Biochemist: What is the target, and what does the starting design look like?

Structural biologist: The target is a LytR/AlgR family response regulator transcription factor from Peptostreptococcaceae, possibly just one domain, and the binder is an 89-residue miniprotein. Every structure and outcome here is a prediction, with no affinity measurement behind it.

Target: ELEELKKHVLTCIKDIEINKESHITIKNKSNTYKIYLNEIKYIEVQKKNMLIHTKNKTLDAICILEKIEKDLNIEELVRCHKSYITNLNYVENIKSNTAILDSQEEVPISRYRYKDIKEGFLKFIGDRIC

Starting binder: SVRLELEYLVPNDDNAVENLAVYAYEMLEEFVAFVYRATPDPRLRRRFLRLVRRRMDRVILRNMYEFARLERRGDRSPVTLRGTLTLND

Two binder helices form the interface. On the first, Y25, L28 and E29 lie against the target's N-terminal helix. The second follows that helix with R53, D57, I60, L61 and M64, and extends arginines toward neighbouring parts of the target.

Biochemist: What happens when the binder takes A24K, L49K and R72M?

Structural biologist: Predicted binding is much weaker, and no reliable pose emerges. A24 only grazed target V9, L49 touched target E1, and R72 formed salt bridges with target E21 and E39. Methionine cannot pair with those acids, though any of the three swaps could be responsible.

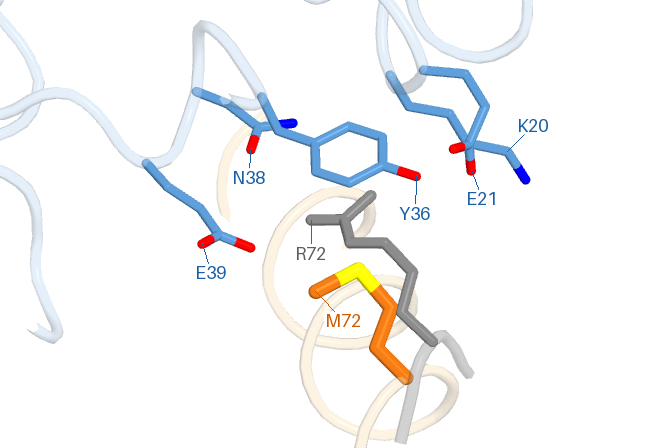
R72M overlaid on the earlier pose near target E21, Y36 and E39, with the old side chain gray, the new one orange and target residues blue. Dashes in these pictures mark polar contacts in a single prediction; only those that persist from model to model count as bonds in the text.

Biochemist: And E29M, R53D and R72N on the starting design?

Structural biologist: They are expected to hurt badly, leaving the binder's placement uncertain. E29 paired with target K6, and R53 rested on target L5 and H8. Removing the charges at 29 and 72 plausibly costs salt bridges at both ends of the site.

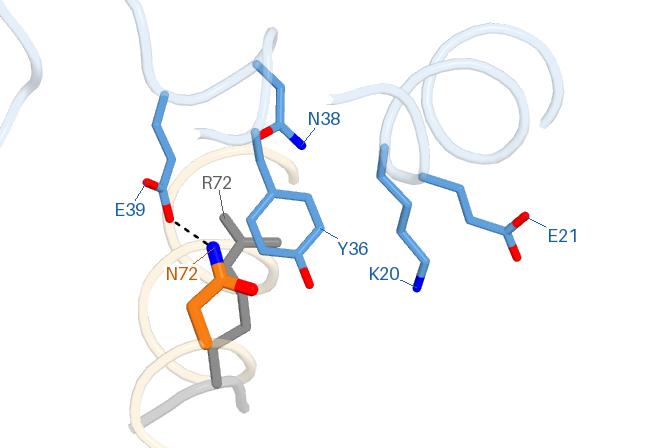
R72N beside target E21, Y36 and E39.

Biochemist: How about R53K, R58K and Y65R?

Structural biologist: That set is predicted to be strongly deleterious, again without a dependable pose. The lysines preserve charge but lack arginine's flat guanidinium, which may matter where R58 met target F124 and I125. Y65 lay against target I16, K20 and N38 and hydrogen-bonded to E76, a setting that may prefer a ring.

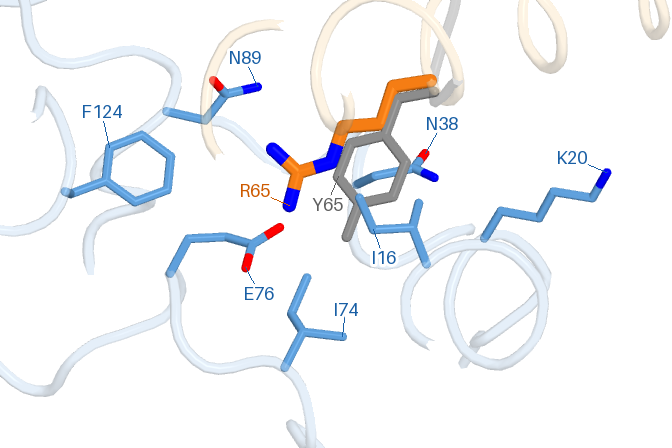
Y65R overlaid on the earlier pose among target I16, K20, N38 and E76.

Biochemist: What do A24F, L28I and R69I do?

Structural biologist: Predicted binding is stronger, making this design the incumbent. F24 reaches across target V9 and I13, where alanine hardly made contact. Residue 28 shifts from target L2, L5 and K6 to L5 and V9. R69 sat near the like charge of target K55, whereas I69 rests against target E39. Fuller hydrophobic coverage and less repulsion could both contribute.

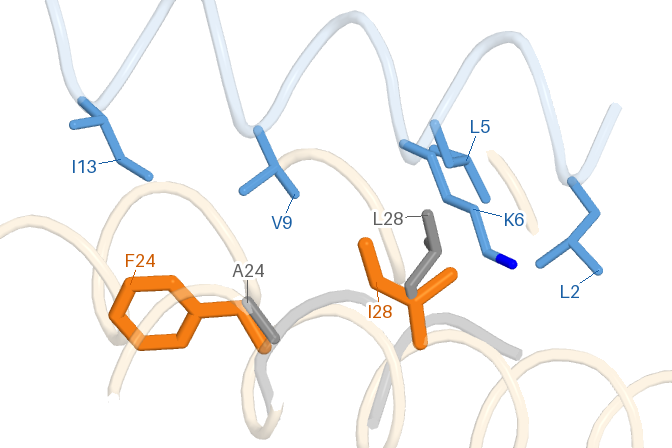
A24F and L28I against target L5, V9 and I13.

Biochemist: Building on that, what about L51I, R58M and R62L?

Structural biologist: These are expected to hurt considerably. Residue 51 stays marginal, and M58 still meets target F124. However, L62 loses arginine's hydrogen bond to target N89 and salt bridge to D102, suggesting that this patch needs polar partners.

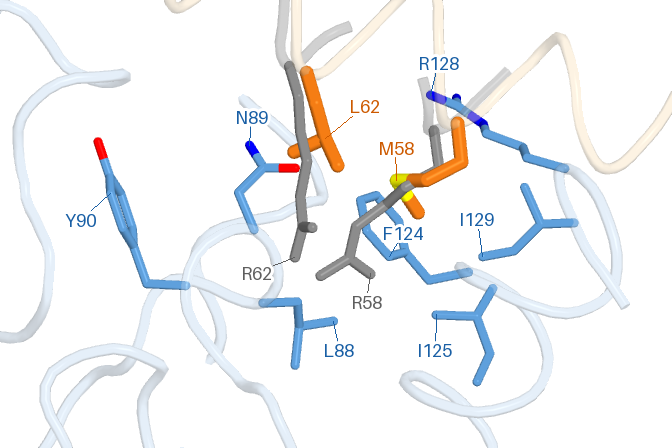
R58M and R62L near target N89, F124 and I125.

Biochemist: Suppose the incumbent gets I28L, R47G and R72N.

Structural biologist: Predicted binding becomes far weaker. L28 recovers its original contacts, F24 slips off target V9, and residue 47 remains peripheral. N72 still touches target Y36 but loses the salt bridges to E21 and E39 and hydrogen bonds to N38 and the K20 backbone. Short, neutral asparagine probably cannot sustain that network.

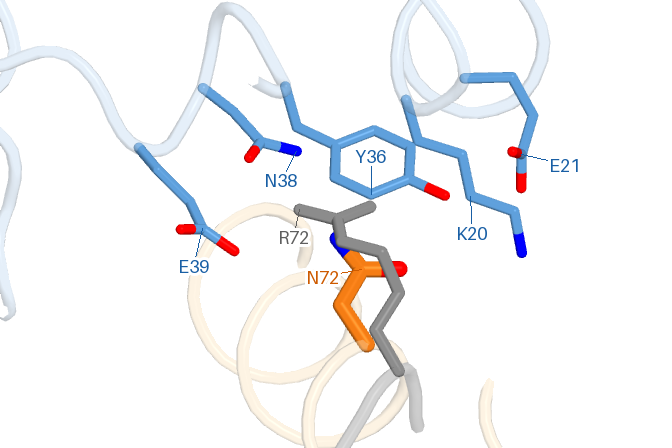
R72N with target K20, E21, Y36, N38 and E39.

Biochemist: What comes of R53M with R58E?

Structural biologist: The pair is predicted to be highly deleterious, with no trustworthy pose. The arginines lay along target L5 and H8, and F124, respectively. Their predicted roles were packing, so the old contacts do not show whether losing positive charge is the cause.

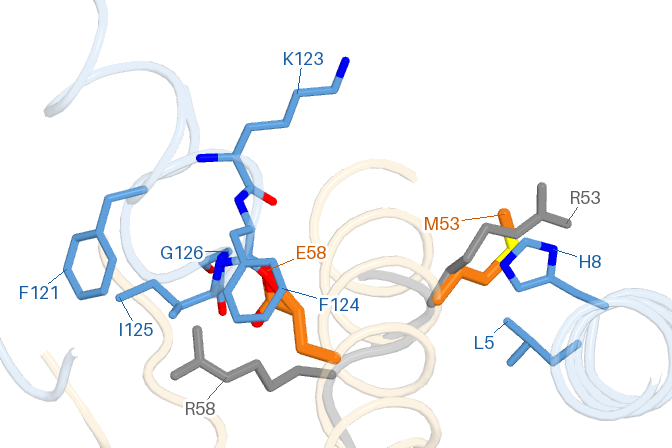
R53M and R58E near target L5, H8 and F124.

Biochemist: And D57F, R58Q and E66N?

Structural biologist: Much weaker binding is predicted. F57 finds target F124 but gives up aspartate's hydrogen bond to H8. Residue 58 moves from target F124 to I125, and N66 loses the salt bridge to target K55. The new aromatic contact apparently cannot compensate.

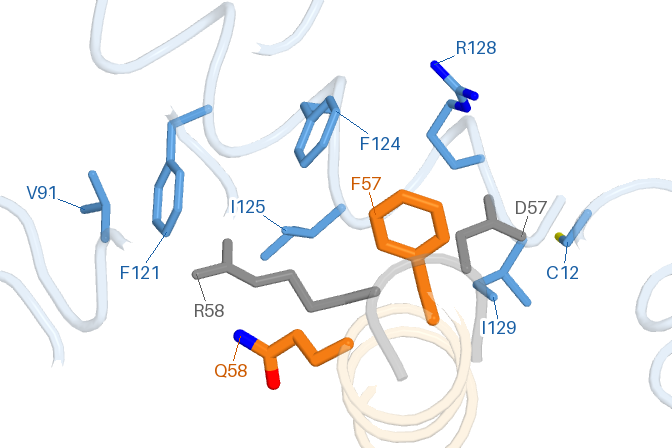
D57F and R58Q beside target F124 and I125.

Biochemist: How does the incumbent respond to R62H and R72W?

Structural biologist: The swaps are expected to hurt greatly, and the pose becomes unreliable. Both arginines paired with target acids, R62 with D102 and R72 with E21 and E39. Largely uncharged rings seem poor substitutes.

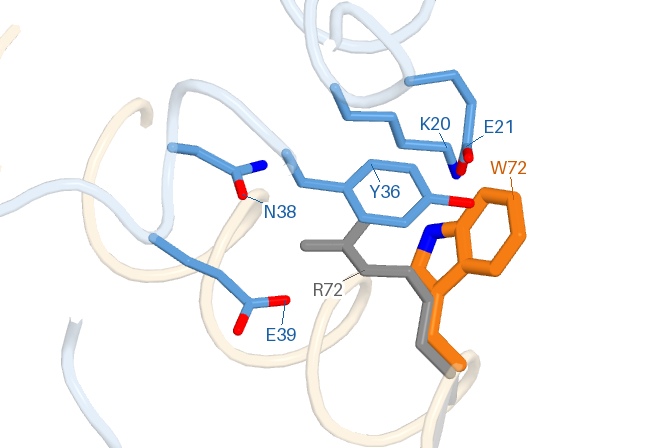
R72W overlaid on the earlier pose near target E21, Y36 and E39.

Biochemist: What about I69E with E71M?

Structural biologist: Predicted binding is far weaker. E69 gains a salt bridge to target K55 but brings negative charge close to target E39, which isoleucine simply touched. Binder R73 also loses its hydrogen bond to target N56, while residue 71 goes from grazing target K20 to no lasting contact. With opposite charges flanking position 69, either sign may meet repulsion.

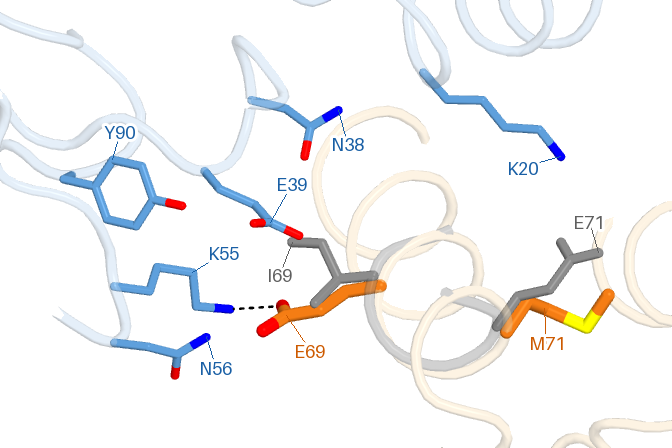
I69E and E71M near target K20, E39 and K55.

Biochemist: And A21V with R47V?

Structural biologist: Together they are predicted to be beneficial, and the incumbent now carries both. Before and after, residue 21 only brushes target I13, and residue 47 target I129. Elsewhere, binder R55 gains a salt bridge to target D127, while I28 leaves target V9. The valines' own contacts do not explain the gain.

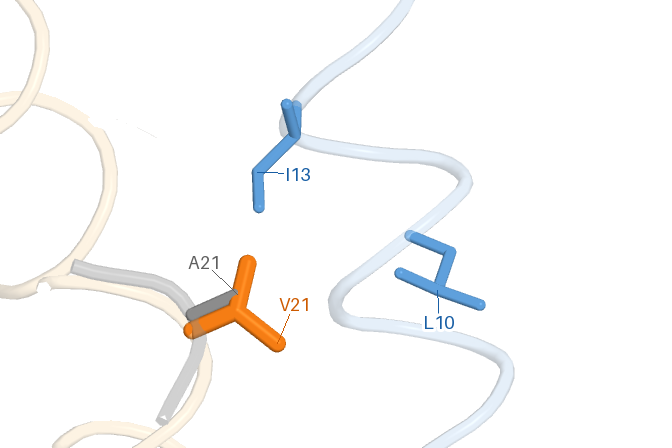
A21V beside target L10 and I13.

Biochemist: From there, what do R50V and E71Y give?

Structural biologist: They are expected to hurt substantially. R50 lay against target I129, which the shorter valine apparently cannot reach, and residue 71 has no persistent contact either way. Binder R55 also loses its hydrogen bond to the target's G126 backbone.

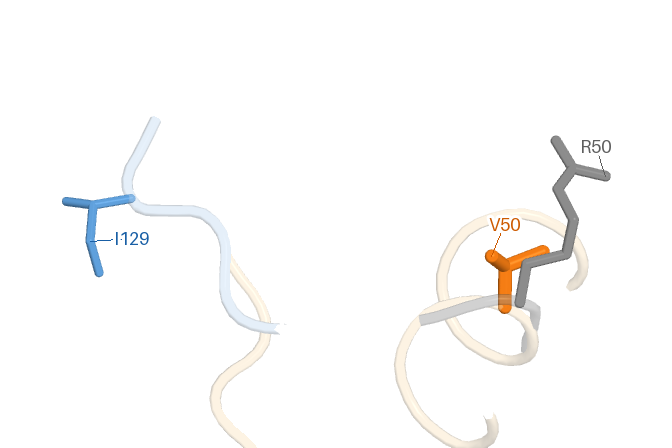
R50V near target I129.

Biochemist: How do R62M and R72Y fare?

Structural biologist: They are predicted to be severely deleterious, with no credible placement. Neither replacement offers the charge that paired R62 with target D102 and R72 with target E39, a likely reason.

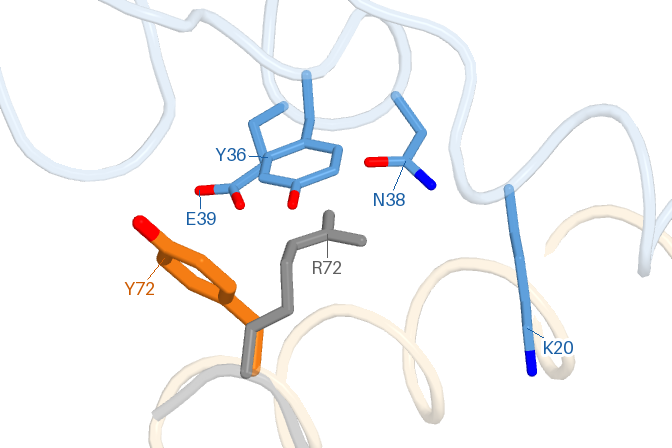
R72Y overlaid on the earlier pose by target K20, Y36, N38 and E39.

Biochemist: What about R53W and Y65F?

Structural biologist: Predicted binding is much weaker. W53 keeps target L5 and H8 and adds E4. F65 retains target I16 and N38 but loses K20 and, lacking a hydroxyl, the hydrogen bond to E76. That bond may matter, although the tryptophan clouds the attribution.

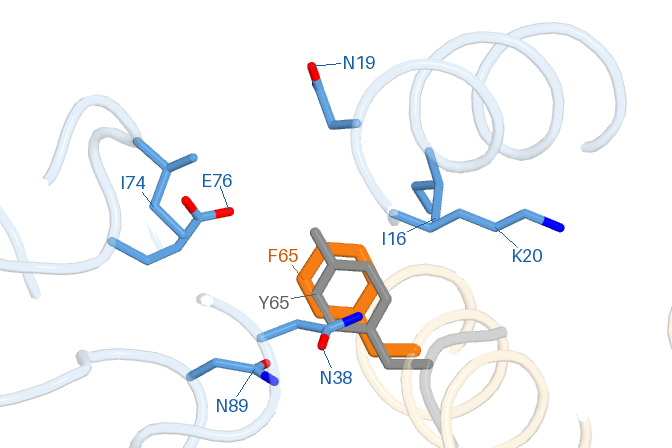
Y65F among target I16, K20, N38 and E76.

Biochemist: And R53H, E66F and I69M?

Structural biologist: This combination is expected to hurt. H53 keeps arginine's packing and adds a hydrogen bond to target H8, but F66 loses the salt bridge to target K55, and residue 69 moves from target E39 to K55. Binder R55 also lets go of target G126 and D127. The losses seem to outweigh the new bond.

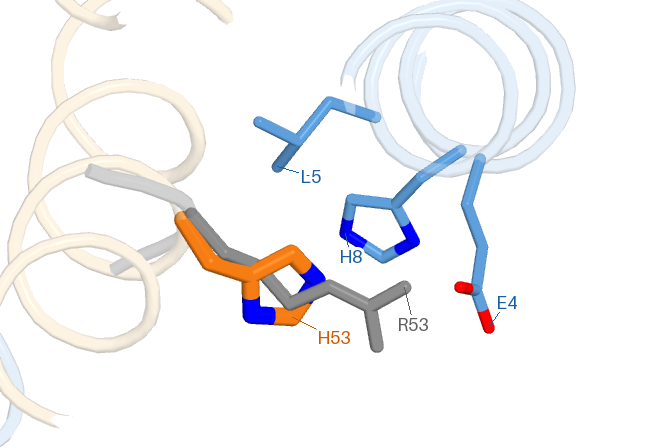
R53H beside target L5 and H8.

Biochemist: What happens with L61R and E66L?

Structural biologist: Weaker binding is predicted. R61 touches target I16 and F124 as leucine did, but puts a charge against hydrophobic side chains. L66 forfeits the salt bridge to target K55. Either could account for the decline.

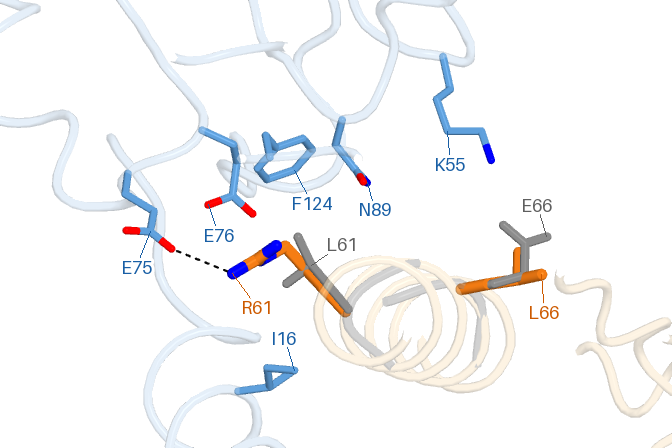
L61R and E66L near target I16, K55 and F124.

Biochemist: Which design is best overall?

Structural biologist: The one carrying A21V, A24F, L28I, R47V and R69I. Its predicted binding is far stronger than the starting design's, and its interface is modelled with confidence.

Final binder: SVRLELEYLVPNDDNAVENLVVYFYEMIEEFVAFVYRATPDPRLRRVFLRLVRRRMDRVILRNMYEFAILERRGDRSPVTLRGTLTLND

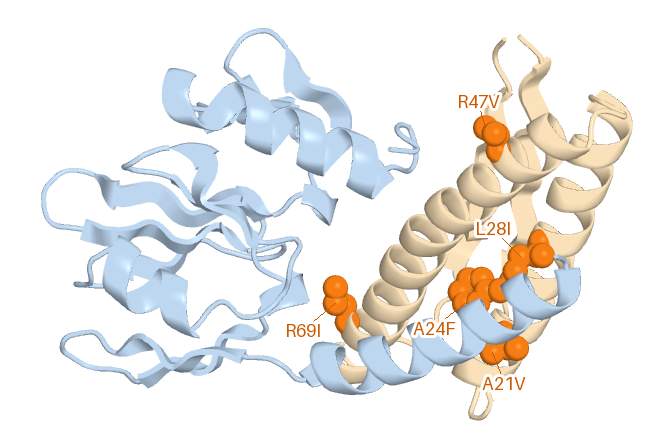
The final complex, with the target pale blue, the binder pale orange and side chains that differ from the start as orange spheres.

Biochemist: So what does this target want from a binder?

Structural biologist: The predictions favor a hydrophobic centre with matched charges around it, though swaps came in groups, so individual roles are inferred. Binder F24, I28, I60, L61 and M64 cover target L5, V9, C12, I13, I16 and F124. Position 65 suits tyrosine, which both packs and hydrogen-bonds to target E76, while 69 suits uncharged isoleucine.

Around that centre, the favored binder-to-target pairs are R72 with E39, R62 with D102, R55 with D127, E29 with K6, E66 with K55 and D57 with H8. The long arginines at 50, 53 and 58 appear worth keeping too. The predictions argue against charge at 61 or 69, and against trading those polar partnerships for extra hydrophobic bulk.